# Designing a minibinder for a Palleronia caenipelagi methyltransferase

Target methyltransferase: MGKRSAYPRRRLDCYDTPPEAVVPLIGHLAPGVRYWEPCAGSGALLTALAGHAMCVGATDIEPRSRLVRRAAAEALTARRIAKAGPETFITNPPYPSNGSKGEPTLGLIRHLAAILPTWMLLPFDFTANQYFASVAPICAKILPIGRVSWMFNGKGGNENSAWVLFDAAHVGPTRFFARQHCERRVCHGV

Starting minibinder: MIEINLFGMEILDAFNLYDPEKDYSMSALRVIVNGKKYFLVYEVDKNGNEALELLTKEEFKKLLKEKEEEFKGTPSEKIIKKILKIVEE

This is the structural model for those sequences.
Amino acid sequence: MGKRSAYPRRRLDCYDTPPEAVVPLIGHLAPGVRYWEPCAGSGALLTALAGHAMCVGATDIEPRSRLVRRAAAEALTARRIAKAGPETFITNPPYPSNGSKGEPTLGLIRHLAAILPTWMLLPFDFTANQYFASVAPICAKILPIGRVSWMFNGKGGNENSAWVLFDAAHVGPTRFFARQHCERRVCHGV
Amino acid sequence: MIEINLFGMEILDAFNLYDPEKDYSMSALRVIVNGKKYFLVYEVDKNGNEALELLTKEEFKKLLKEKEEEFKGTPSEKIIKKILKIVEE
């Protein structure tokens, strides 16, 4: 129950972003926005955003696709990415390990948001952790998106997720946006 | 689209309910807005209908009691009872 319930920690290898998870995000992006995916893994999010946003860089500390270059997200700087010209980061990041006080996720938020506005796919209740207080001032938007079908089989997981925008220039309220209606889809490989 | 704007919000804790048989989920955040406690409640039903509402403690308790009756005799009933107990704190 709450953050003290024994929810399993999500593992990146098992939790690629399905296409339906980005649908609520698209309306919050400028058409064709240039983005960098700093935790790209297999490139599933790049595939899901194809046709809606332009991926100008994709990196991961453990790449699982030829489309993804090896680099730690913490090694990215404004100078390193300047030629590609991203306008935002968009990522499904690694989640905190047990006893980590929100790391590595908090460190990624602080580092990436200092460079560009940063969208992250997180558990909806990530914001209820005590350690969230350190990044709460830059939390601009929260888009709950329901339960995500992490196994690409039409079956939702057991927790609600949200897209969260961190923006170092943010002033004013955190804005929560929920979908009016969301069609559930079953995706099959060809 | 549902939009809620919360100035000066602090998030204290969260409550989660997921019922796989009814394909229903609820996520609630206990928040302080201008020194007063509220619950920001997000629900998704089996048809993908969603609600996002800012509720007082009494409104959230009312919602939970309605859900307790709806889920009577299921494992979710016990979870709802636990949430109700914590909300009284």

All structures and binding effects here are computed by a model rather than measured.

## The first strand and the contact with D125

What does I2L+D23R+V44R do? Binder D23 forms a salt bridge with target R147, I2 grazes target F176, and V44 sits lightly against target G146, R147 and N160.

Result: The modelled interaction gets much weaker, with no reliable pose. Both new arginines would lie near target R147, so charge repulsion is plausible.

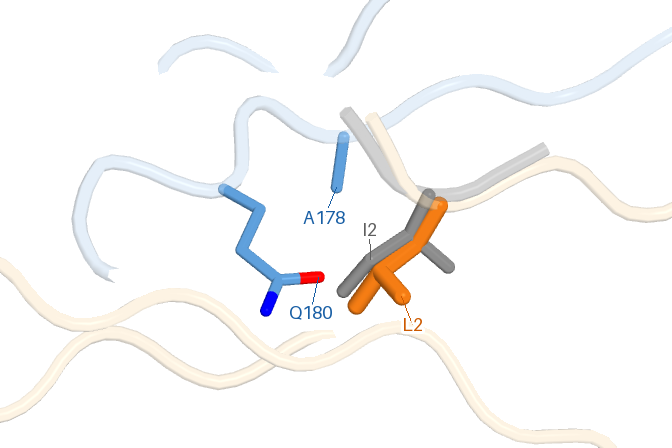
I2L near target A178 and Q180, with the old side chain gray, the new one orange and target residues blue. Throughout, dashed lines are the polar contacts of just the one model drawn; the text counts only contacts that most of the models share.

How does E3L+G48N fare? Binder E3 rests on target R175 and pairs with its charge, while G48 has no steady partner.

Result: This variant is predicted to bind more weakly. L3 still touches R175, but the salt bridge is gone, as is binder A14's contact with target D125. New hydrogen bonds from N48 to target R179 and Q180 apparently cannot compensate.

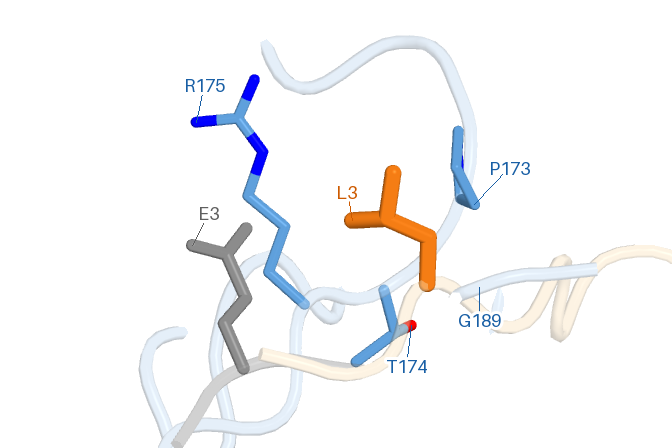
E3L beside target P173, T174 and R175, with the old binder overlaid on the new pose.

What about N5A+A14S+N16K? Binder N5 lies against target P173, A14 touches target D125, and N16 hydrogen-bonds to that aspartate.

Result: The predicted effect is positive, and this becomes the current lead. K16 forms salt bridges with target D125 and E159, A5 contacts P173 and R175, and S14 makes little contact. Binder L6 and L29 also settle against target F176. Lysine between acidic residues is an appealing explanation, though its contribution is not isolated.

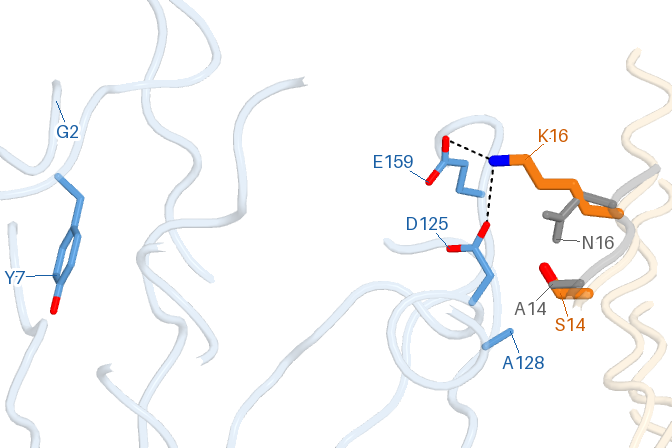
N16K and A14S with target D125, A128 and E159.

What happens with I2F+A5G+K16Y? In the current lead, I2 touches target H181 and bonds backbone to backbone with target A178. A5 contacts target P173 and R175, and K16 bridges target D125 and E159.

Result: Predicted binding falls sharply, leaving no dependable pose. Tyrosine cannot supply lysine's charge, glycine may loosen the first strand, and phenylalanine may crowd its end.

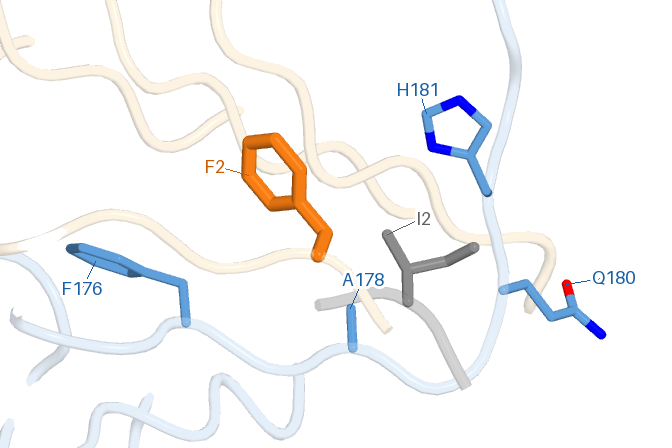
I2F near target F176, A178, Q180 and H181, overlaid on the earlier pose.

## Around target residues 173 to 184

How does the design respond to A51L+L52K+T56N? Binder A51 touches target C182, L52 lies against target F176 and A178, and T56 has no lasting contact.

Result: The predicted effect is strongly negative, and the model cannot place the binder with confidence. A likely cost is putting charged lysine against the nonpolar surface that leucine covered.

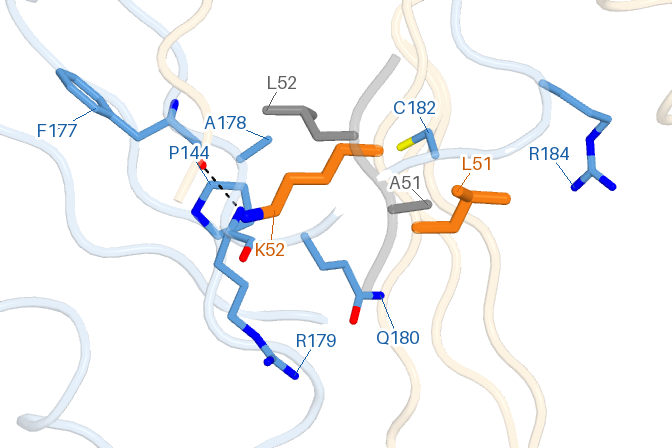
L52K and A51L near target A178, R179, Q180 and C182.

What does I2L+E3K change? I2 meets target A178 and H181, while E3 pairs with target R175 and rests on target F177.

Result: The modelled interaction gets far weaker. The pose shifts, leaving both new residues only brushing F176 and F177. Position 2 loses its backbone bond, and binder K16 loses its salt bridge to target D125. Lysine may be repelled by R175, while leucine suits a strand less well than isoleucine.

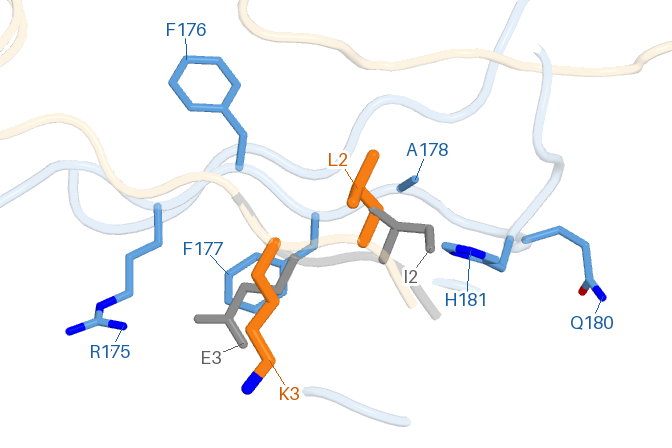
I2L and E3K along target residues R175 to A178.

And E3Q+I11L+Y24S? Besides E3's contacts with target R175 and F177, this involves I11, which sits on target T127 and A128, and Y24, which skims target R147.

Result: The variant is predicted to bind much more weakly. L11 and S24 keep the same partners, and Q3 stays on F177 but loses the salt bridge. Glutamine is nearly glutamate's shape, so the missing charge is the main suspect.

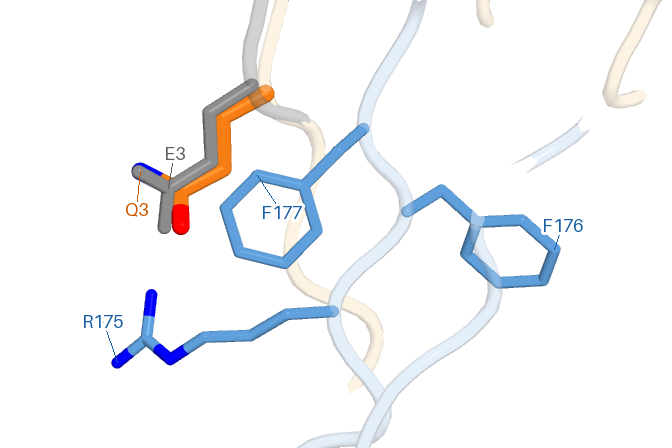
E3Q with target R175, F176 and F177.

Where does E3D+A5D+V44K lead? Binder E3 and A5 both contact target R175, and V44 lies at the edge of target G146, R147 and N160.

Result: Predicted binding drops steeply, with no trustworthy pose. D3 keeps the charge but may be too short. Aspartate also tends to disfavor strands, and K44 would put positive charge near R147.

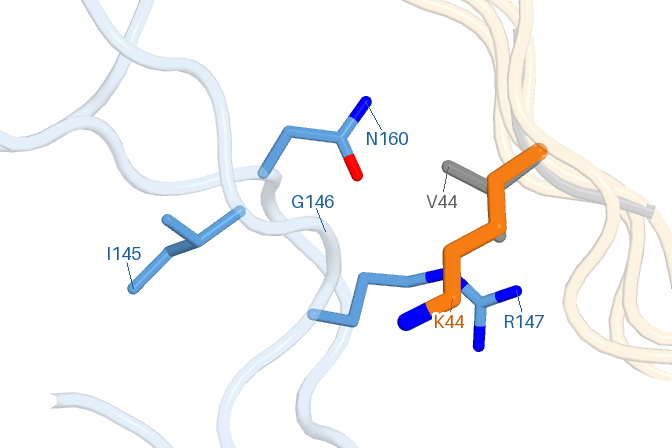
V44K near target G146, R147 and N160, overlaid on the earlier pose.

What comes of A5G+E43H+L63I? A5 rests on target P173 and R175, E43 just reaches target R184, and helix residue L63 has no steady partner.

Result: The predicted effect is large and negative. I63 gains contact with R184, but H43 has no stable contact and G5 hardly meets the target. Binder M9 loses target T174, I11 loses T127, and K16 loses its salt bridge to D125. A more flexible first strand could be responsible.

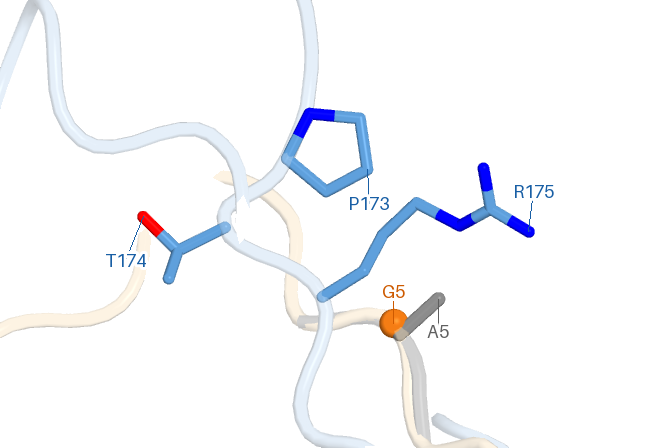
A5G beside target P173, T174 and R175.

How about I4R+A5V+L52E? Binder I4 bonds backbone to backbone with target F176, A5 touches target P173 and R175, and L52 covers F176 and target A178.

Result: The modelled interaction gets much weaker, and no convincing pose emerges. Charges at positions 4 and 52 probably suit the greasy F176 surface poorly, as suspected for L52K.

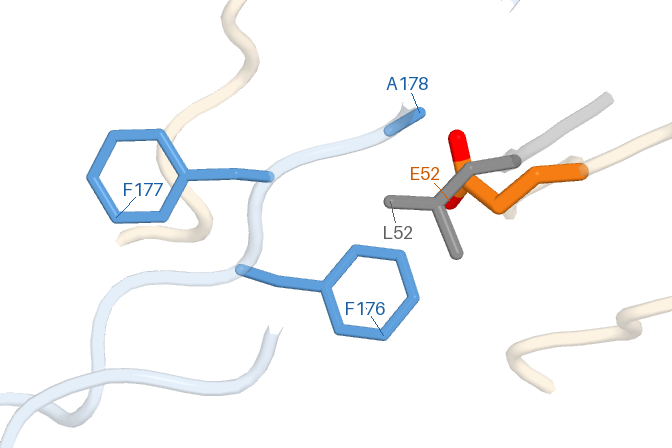
L52E with target F176, F177 and A178.

## The ends of the first strand and the central sheet

What is the effect of I2V+S27D? I2 contacts target A178 and H181, while S27 touches target F124 and hydrogen-bonds to target N160.

Result: This variant is predicted to bind more tightly and becomes the current lead. V2 keeps the backbone bond to A178 and now rests on target Q180. D27 retains serine's partners, despite sitting near the like charge of target D125. Binder V44 gains a backbone bond to target R147, although L29 leaves F176. Valine's compact, strand-friendly shape may help, but either swap could account for the gain.

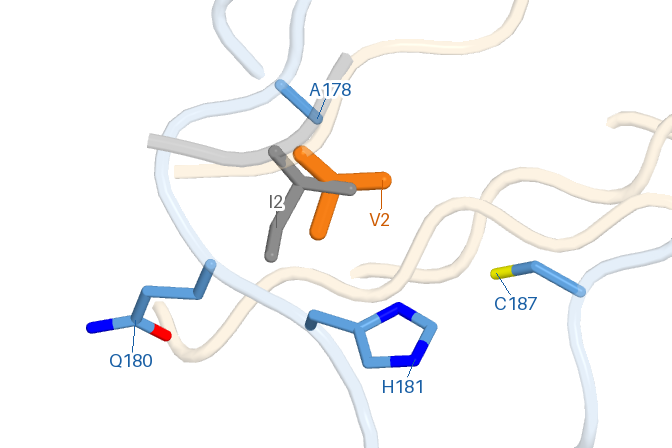
I2V near target A178, Q180 and H181.

What follows from F7Y+A51S+F60Y? Binder F7 lies on target G172 and P173, A51 now only grazes target Q180, and F60 has no steady contact.

Result: The modelled interaction gets stronger, so these swaps join the current lead. Y7 stays on P173, S51 makes only light contacts, and Y60 has no steady ones. Elsewhere, binder E50 gains a backbone bond to target H181, L29 returns to F176, and D27 no longer sits close to D125. The swapped residues' own contacts do not explain the gain; a subtle reseating might.

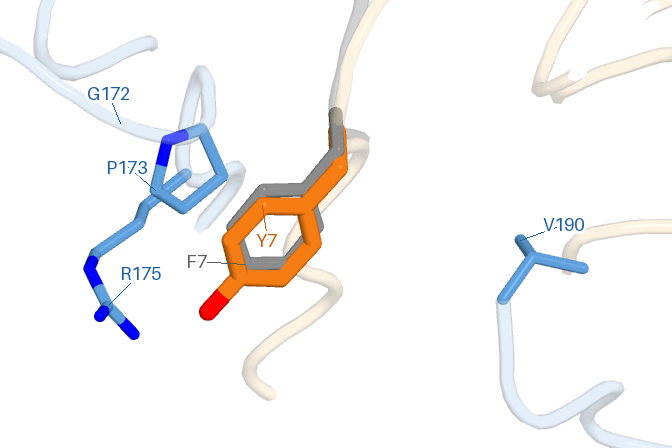
F7Y near target G172, P173 and R175.

## The target's tail and the T127–A128 patch

How does Y7M+I11V+E50W compare? Y7 touches target P173, and I11 sits on target T127 and A128. E50 forms a salt bridge with target R179 and backbone bonds with target H181.

Result: The predicted effect is heavily negative. V11 keeps its partners, but M7 scarcely reaches P173. W50 spreads across target A178 to H181 without glutamate's polar bonds, and binder L52 loses its backbone bond to target Q180. Broad contact seems a poor substitute for those specific links.

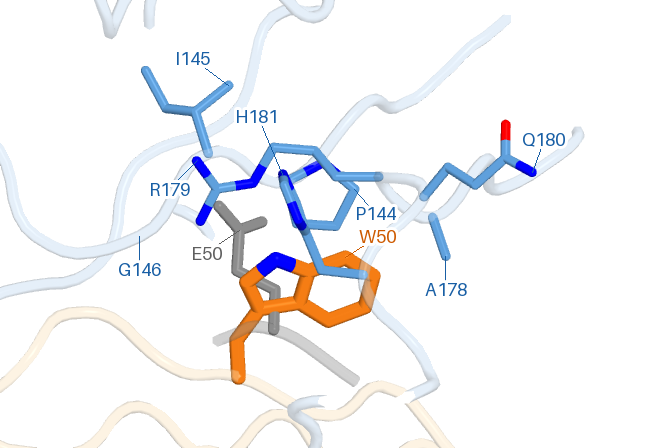
E50W near target A178, R179, Q180 and H181.

What does V33Y+L54H bring? Both binder V33 and L54 nestle against V190, the target's last residue.

Result: The variant is predicted to bind far more weakly, and its placement is uncertain. Larger or more polar rings may spoil a snug hydrophobic seat for V190, or disturb the binder's own fold.

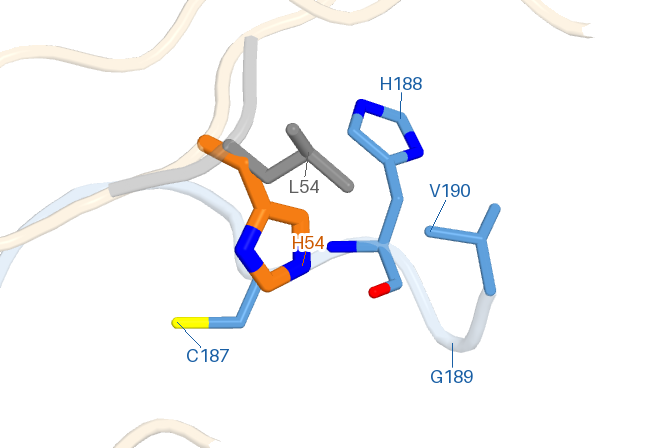
L54H near target H188 and V190, overlaid on the earlier pose.

What happens with I11Q+E43R+L55Y? I11 contacts target T127 and A128, E43 now forms a salt bridge with target R184, and L55 brushes target V186 and H188.

Result: The modelled interaction weakens greatly. Q11 keeps A128 but trades T127 for target F132, and neither R43 nor Y55 holds a steady contact. Reversing the charge beside R184 is a likely contributor.

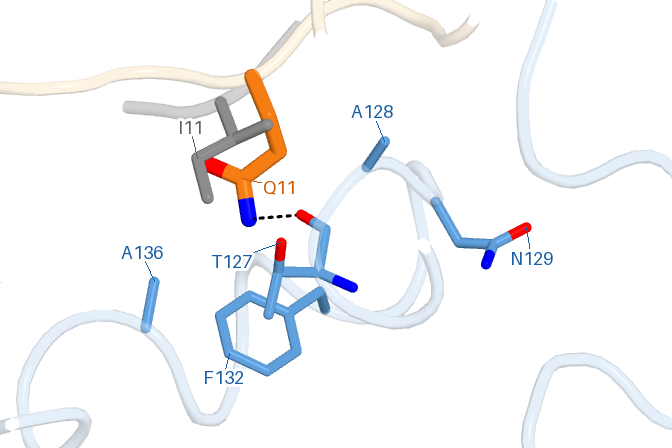
I11Q near target T127, A128 and F132.

## The whole interface

The best design carries I2V+N5A+F7Y+A14S+N16K+S27D+A51S+F60Y. It has a confidently modelled interface and is predicted to bind much more tightly than the start.

Final minibinder: MVEIALYGMEILDSFKLYDPEKDYSMDALRVIVNGKKYFLVYEVDKNGNESLELLTKEEYKKLLKEKEEEFKGTPSEKIIKKILKIVEE

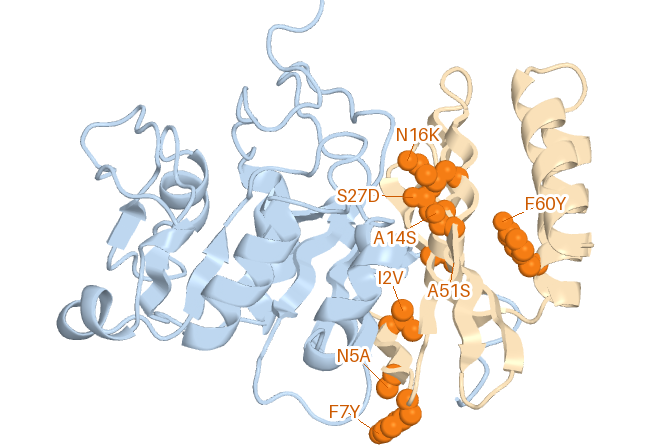
The final complex, with the target pale blue, the binder pale orange and the changed side chains as orange spheres.

Because swaps always came in groups, preferences at single positions are inferences. The predictions favor a first strand that pairs with the target's backbone, through binder V2, I4 and L6 opposite target A178, F176 and T174. They lean toward valine at position 2, alanine at 5 and an aromatic ring at 7.

They also favor complementary charge. Binder E3, D23 and E50 meet target R175, R147 and R179 respectively, E43 and E53 meet target R184, and K16 reaches target D125 and E159. Binder S25 and D27 add hydrogen bonds to target N160.

Nonpolar contact completes the interface: binder L6, M9, L29 and L40 on target F176, L29 and Y42 on F124, I11 on T127 and A128, L52 on A178, and V33 and L54 on V190.

The predictions argue against replacing the salt-bridging residues, placing positive charges beside the target's arginines, putting glycine at position 5, adding charge at 4 or 52, and introducing bulky rings at 2, 33, 50 or 54.